Designing a minibinder against an Acidimicrobiales cupin domain-containing protein

Target: MAQHSSLDPQRTFLHLAPGGDAERLDATAPGFWQSLAEHDLDGRLFGVVGMDQDSHWEMHPGGDEVLVGLSGSIQIVLDLGDEAEPATLEAGQMCVVPCGVWHRLVVNEPGQLLFATPGPTTQHRSLTEHTNLRTAAPESSA

Starting binder: SEEEEEEEEERREMINFAKKLSEAQEAVRRGDYERAERLLKELKKNPKFAGRFSKGLMSVYSALKQ

This is the structural model for those sequences.
């Protein structure tokens, strides 16, 4: 039984439920990501990941994402139509990625990132819309 | 309807993506690093869901490099 004081957030994520509960999830369990995809979570997934490689472009339609740099250095590149002005997260700095905004994480120095991210929602979205948002953003901005 | 069939197919594709991601995580845990790398490369070719599972992809890559 875990003591009442500490968890390893790289091995144990939390589902921060809308009602206020913090439900433990074993991020090392067999089939963990499959289980998350099969059981859409209403709240936020909270945990820590290592940042060793740049991310793909991502977008969270379920709400705002909070990112906190714990070590290393990463840039948060937002796709806002013009060249995004990246924010750099050093250790101890925090960034909010707004709901619906495409963004990408660029690693300057490998480290750890704390995240509070809306779970993968079942919101209906066409693949064409995701691709078009990326390619159509320059035209919408014009 | 066609819309319902497309939604169900997309959900099935998303779950298959997540299944392969979990398989890559298991491969790292077992020390089968060649299989893990192969699965991750395959997943990266599908940008449709890579963003939704970016934390999972990063987690598996980080574990692979440990």
């Amino acid at each position: 039984m875990a003591q009442h004081s500490s968890l390893d957030p790289q091995r144990t994520f939390l589902h921060l439920a809308p009602g206020g509960d913090a439900e433990r999830l074993d991020a090392t369990a067999p089939g963990f990501w499959q289980s998350l995809a099969e059981h859409d979570l209403d709240g936020r997934l909270f945990g820590v990941v290592g940042m060793d490689q740049d991310s793909h472009w991502e977008m969270h339609p379920g709400g705002d994402e909070v990112l906190v740099g714990l070590s290393g250095s990463i840039q948060i590149v937002l796709d806002l139509g013009d060249e995004a002005e990246p924010a750099t997260l050093e250790a101890g700095q925090m960034c909010v990625v707004p709901c619906g905004v495409w963004h990408r994480l660029v690693v300057n120095e490998p480290g750890q990132l704390l995240f509070a991210t809306p779970g993968p929602t079942t919101q209906h979205r066409s693949l064409t819309e995701h691709t078009n948002l990326r390619t159509a953003a320059p035209e919408s901005s014009a | 309807s066609e819309e319902e069939e497309e939604e169900e197919e997309e959900r099935r594709e998303m779950i298959n993506f997540a299944k392969k991601l979990s398989e890559a995580q298991e491969a790292v845990r077992r020390g089968d690093y060649e299989r893990a790398e192969r699965l991750l490369k395959e997943l990266k070719k599908n940008p449709k869901f890579a963003g939704r599972f970016s934390k999972g992809l990063m987690s598996v890559y980080s574990a692979l490099k440990q």

The binder's first helix lay against the target's helical stretch from Phe32 to Glu38. Its third helix crossed a strand surface around target Val49 and Met51, bordered by polar Asp52, Gln53, His56 and Glu58. All structures and effects on binding were computed, not measured.

The first design put phenylalanine in place of Tyr61 and was predicted to bind about as before. Either ring rested against target Gln53, suggesting that the hydroxyl was dispensable. The starting sequence remained the baseline, the best design so far.

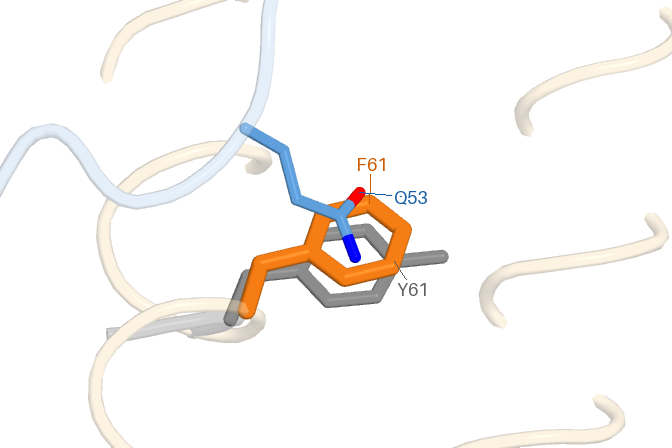
Phenylalanine in place of Tyr61 beside target Gln53, with the old side chain gray, the new orange and the target blue. Each close-up shows one of several predicted models, with close polar atoms joined by dashes; the discussion ignores those that don't recur across predictions.

With asparagine in place of Lys65, predicted engagement intensified. Late in the third helix, lysine had simply leaned on target Asp52. The shorter amide added a hydrogen bond to it, a plausible source of the gain. This became the baseline.

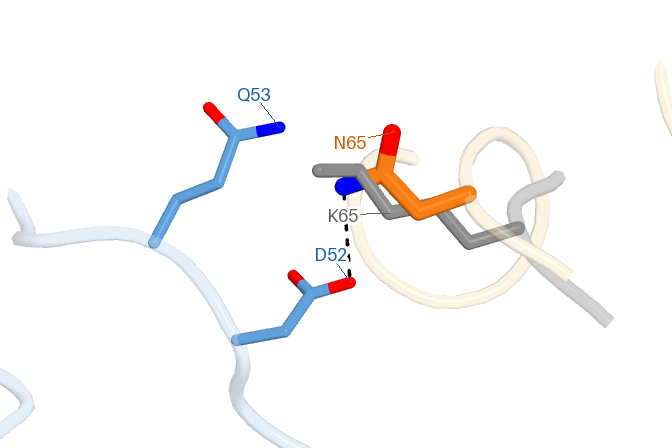
Asparagine in place of Lys65, with target Asp52 and Gln53.

With asparagine in place of Met58, the binder was expected to bind less avidly. Methionine had touched target Val49 and Leu105, whereas asparagine met Met51 and hydrogen-bonded to the backbone of Asp52 and Gln53. Those bonds apparently did not repay putting a polar group in greasy surroundings.

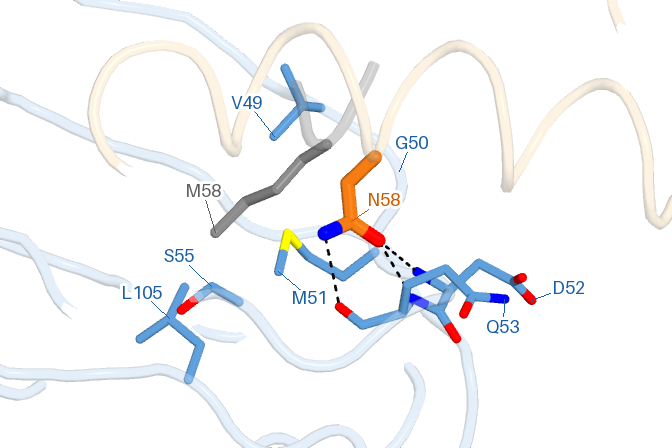
Asparagine in place of Met58, with target Val49, Met51, Asp52, Gln53 and Leu105.

For serine in place of Ala18 and glycine in place of Ser62, the model expected binding to fall sharply. The originals had touched target Trp33 and Gly50, respectively, and no reliable bound arrangement emerged. Polarity beside the tryptophan or a helix loosened by glycine could have been responsible.

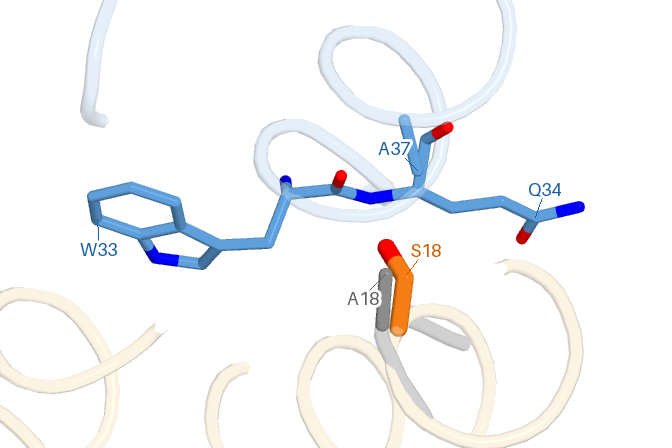
Serine in place of Ala18, overlaid on the earlier pose, with target Trp33, Gln34 and Ala37.

Given valine in place of Ala18 and methionine in place of Lys48, the binder was predicted to bind far more weakly. Valine met target Gln34 and Ala37 instead of Trp33, and methionine reached target Leu127. Binder Arg11 lost its bonds to target Glu38 and Asp40, so the branched valine may have nudged the first helix aside.

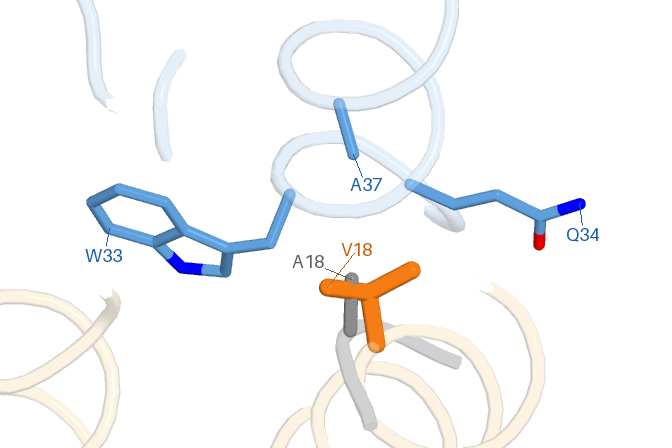
Valine in place of Ala18, with target Trp33, Gln34 and Ala37.

Once histidine stood in place of Arg52, the modelled binder held on more loosely. Arginine had hydrogen-bonded to target His124 from the third helix. The replacement, probably too short, found no lasting partner.

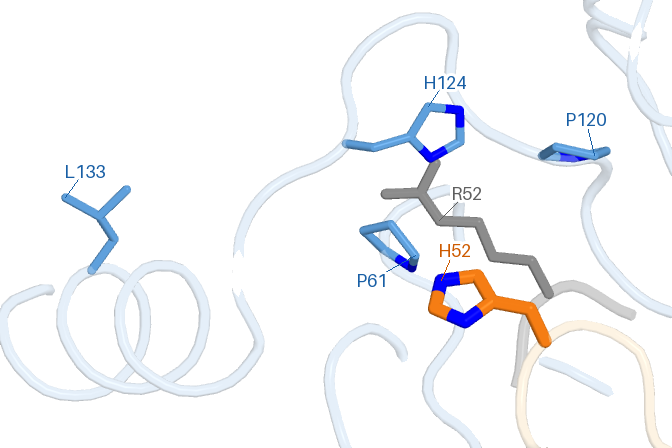
Histidine in place of Arg52, with target Pro120 and His124.

With glutamate in place of Gln25 and arginine in place of Glu26, predicted engagement waned greatly. Both originals had only grazed the target between Ala27 and Trp33; the new glutamate did likewise, and arginine made no stable contact. Nearby, binder Ser22 lost its hold on target Gly31 and the Trp33 backbone, which may have been the real cost.

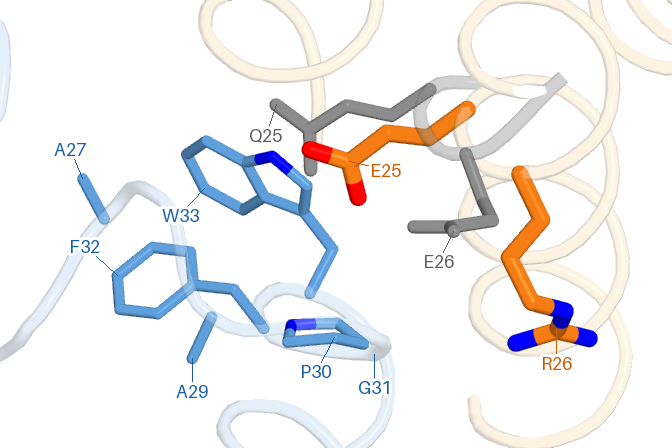
Glutamate and arginine in place of Gln25 and Glu26, with target Pro30, Gly31 and Trp33.

With methionine in place of Lys44, the binder was expected to bind less avidly. Both second-helix side chains lay against target His56, so local packing did not explain the drop. Lysine's charged tip, which had hydrogen-bonded to target Gln53 in the starting design, may have mattered.

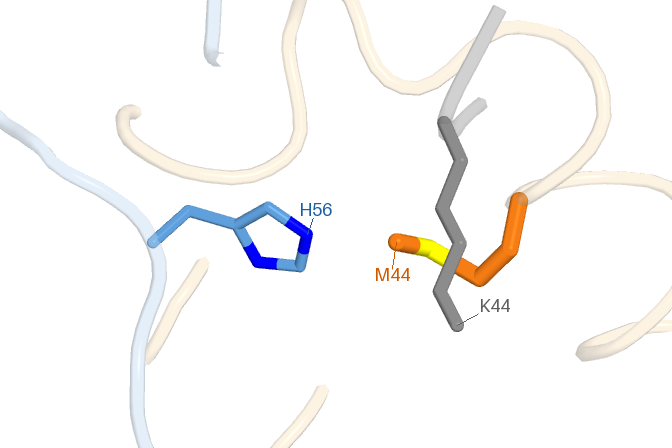
Methionine in place of Lys44, with target His56.

For tyrosine in place of Met14, histidine in place of Lys55 and valine in place of Gly56, the model expected binding to fall steeply, and it found no dependable pose. Met14 had touched target Ala37 and Thr121, Lys55 had paired with target Glu65 beside Phe115, and Gly56 had skimmed target Trp33. Lost charge and added bulk were both plausible causes.

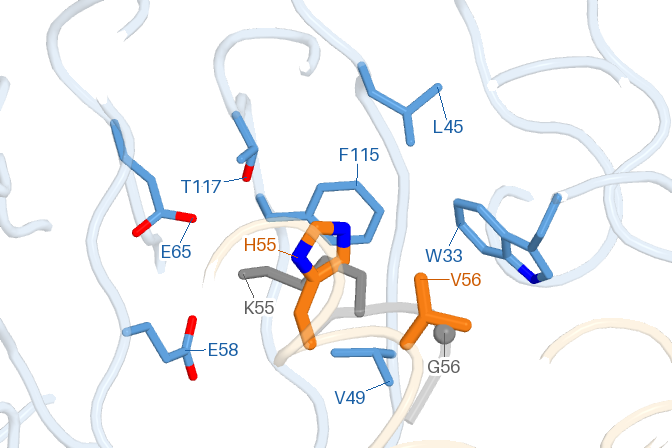
Histidine and valine in place of Lys55 and Gly56, with target Trp33, Glu58, Glu65 and Phe115.

Given arginine in place of Lys19 and tyrosine in place of Ser59, the binder was predicted to bind more strongly. Arginine kept lysine's contact with target Gln34. Serine had scarcely reached target Val49, but tyrosine nestled among Gln10, Phe13, Ala27, Trp33 and Val49 and hydrogen-bonded to the Gln10 backbone. Filling that largely hydrophobic hollow probably helped, though neither replacement was tested alone. Both entered the baseline.

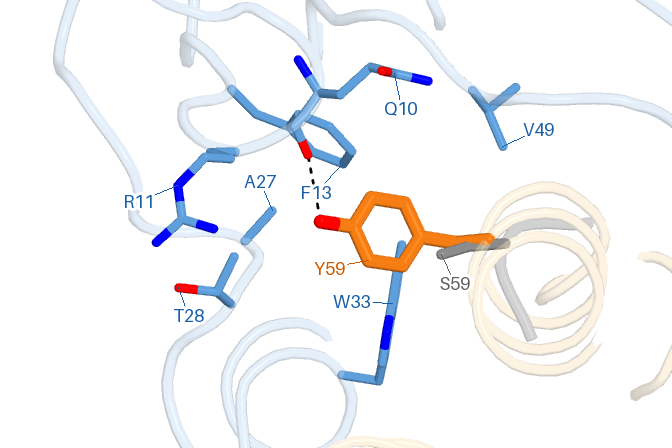
Tyrosine in place of Ser59, with target Gln10, Phe13, Ala27, Trp33 and Val49.

Once isoleucine stood in place of Ala18 and arginine in place of Pro47, modelled binding was far looser, with no convincing complex. Alanine had brushed target Trp33, Gln34 and Ala37, and proline had touched target Ser141. Crowding at position 18 was again a suspect, though the arginine could not be excluded.

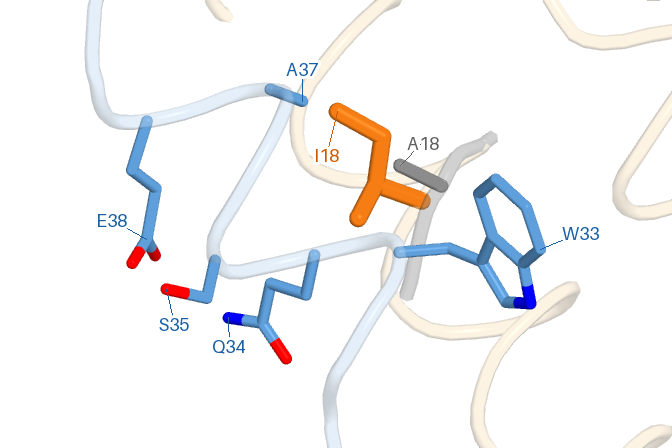
Isoleucine in place of Ala18, overlaid on the earlier pose, with target Trp33, Gln34 and Ala37.

With histidine in place of Lys44 and arginine in place of Tyr59, predicted engagement waned severely, leaving the pose uncertain. This removed both the lysine that held target Gln53 and His56 and the ring between target Phe13, Trp33 and Val49, where a charge would probably fit poorly.

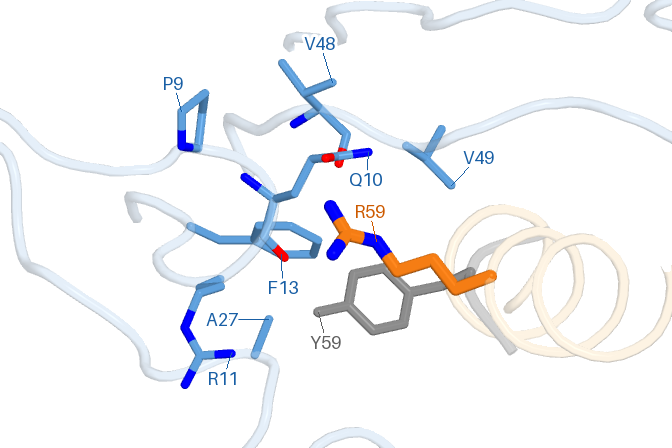
Arginine in place of Tyr59, overlaid on the earlier pose, with target Gln10, Phe13 and Val49.

With arginine in place of Glu9, the binder was expected to bind much as before. Neither residue had a regular target partner, which likely explained why reversing this first-helix charge mattered little. The baseline stayed unchanged.

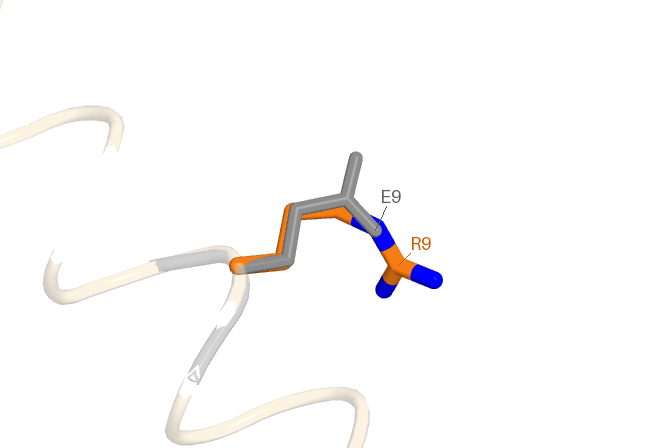
Arginine in place of Glu9, with no target residue close enough to draw.

For arginine in place of Glu9, glutamate in place of Pro47 and alanine in place of Met58, the model expected binding to rise. Arginine still touched nothing consistently, while glutamate traded proline's contact with target Ser141 for His56. Alanine kept target Met51 but gave up Val49, staying nonpolar where asparagine had not. Since Arg9 alone had been neutral, the gain probably involved one or both of the others. All three joined the baseline.

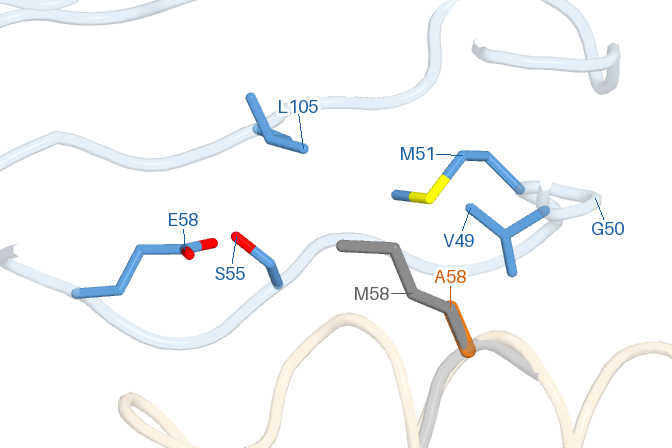
Alanine in place of Met58, with target Val49, Met51 and Leu105.

Given glutamine in place of Glu47, serine in place of Ala50 and aspartate in place of Ser62, the binder was predicted to bind much more weakly. It shifted position, with residues 47 and 50 leaving target His56 and residue 62 leaving target Gly50. Repulsion between the new aspartate and target Asp52 was one possible cause.

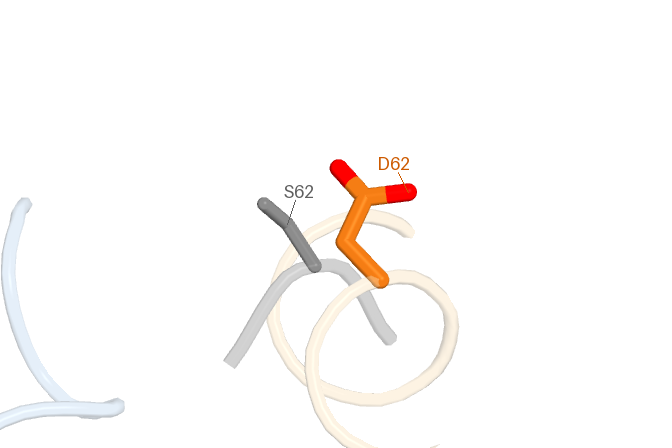
Aspartate in place of Ser62, with the old binder overlaid on the new pose and no target residue near enough to draw.

Once tyrosine stood in place of Arg29, leucine in place of Lys44 and glutamine in place of Asn65, modelled binding was much looser, and no trustworthy pose remained. Arg29 had lacked a steady partner. Leucine, however, could not reproduce lysine's side-chain hydrogen bonding, and the longer glutamine may have misplaced the amide that bonded to target Asp52.

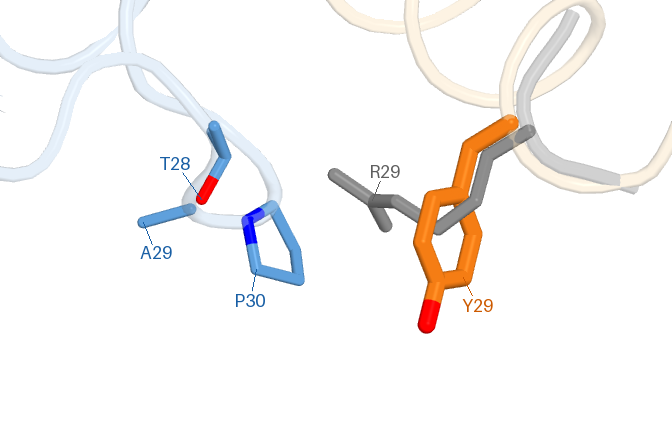
Tyrosine in place of Arg29, overlaid on the earlier pose, with target Thr28, Ala29 and Pro30.

With isoleucine in place of Leu21 and threonine in place of Tyr61, predicted engagement persisted essentially unchanged. They preserved the contacts with target Trp33 and Gln53, respectively, suggesting some freedom of shape at both positions. Neither was kept.

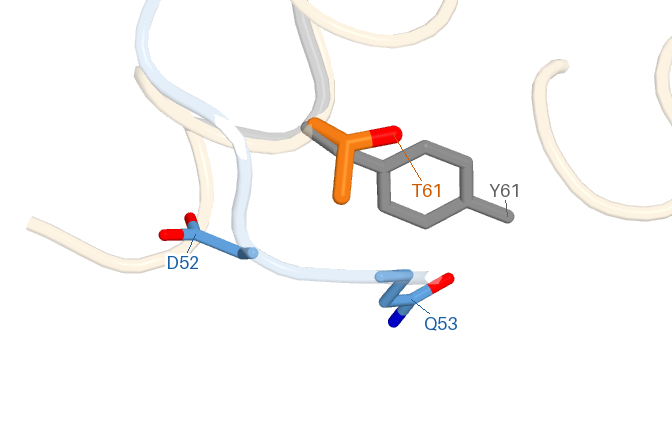
Threonine in place of Tyr61, with target Asp52 and Gln53.

With arginine in place of Lys44 and isoleucine in place of Phe53, the binder was expected to bind far less avidly and could not be placed reliably. Lysine had held target Gln53 and His56, and phenylalanine had spanned target Ala37 and Pro120. Charge was conserved, so the bulkier arginine tip or the missing ring may have been to blame.

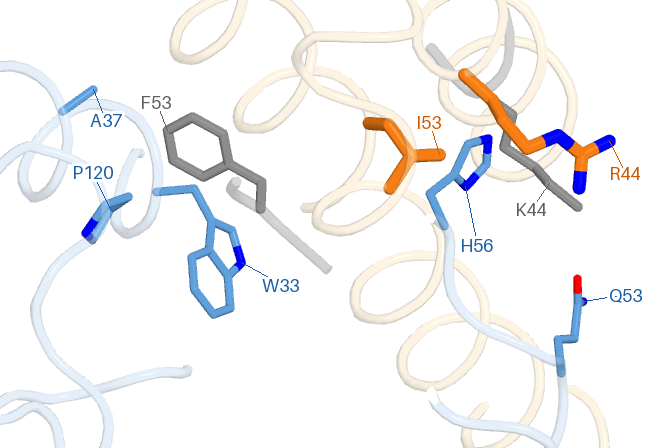
Arginine and isoleucine in place of Lys44 and Phe53, overlaid on the earlier pose, with target Ala37, Gln53, His56 and Pro120.

The best design carried Arg9, Arg19, Glu47, Ala58, Tyr59 and Asn65. It was predicted to bind far better than the start, with a confidently modelled interface.

Final binder: SEEEEEEERERREMINFARKLSEAQEAVRRGDYERAERLLKELKKNEKFAGRFSKGLAYVYSALNQ

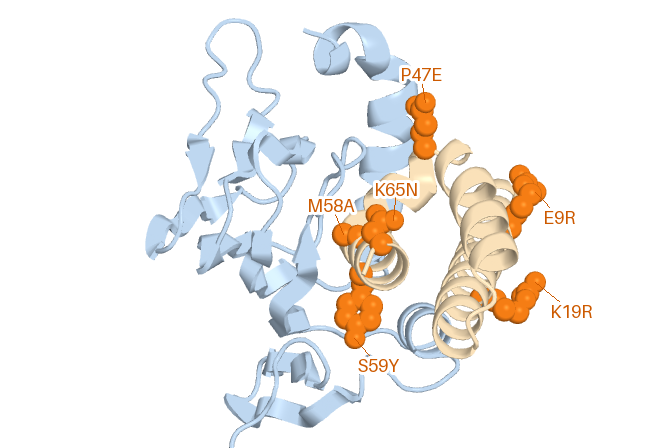
The final complex, with the target pale blue, the binder pale orange and the changed side chains as orange spheres.

The predictions favored a close fit of the first helix against target Gly31 to Glu38, with small, nonpolar Ala18, an aliphatic residue at 21, and Ser22 and Gln25 bonding to the target backbone. In the third helix they favored aromatic Phe53, positive Lys55 against target Glu58 and Glu65, a nonpolar residue at 58, and Tyr59 in the hollow beside target Trp33. The most direct evidence supported Lys44 near target Gln53 and His56, a long arginine at 52, and the short amide of Asn65 beside target Asp52. Binder positions 9 and 61 tolerated the replacements tried.

They disfavored asparagine at binder position 58, methionine at 44 and histidine at 52. Larger or polar residues at 18, glycine or aspartate at 62, altered charges at 25 and 26, and loss of Phe53, Lys55 or Tyr59 also looked worth avoiding, although each was seen only alongside other replacements.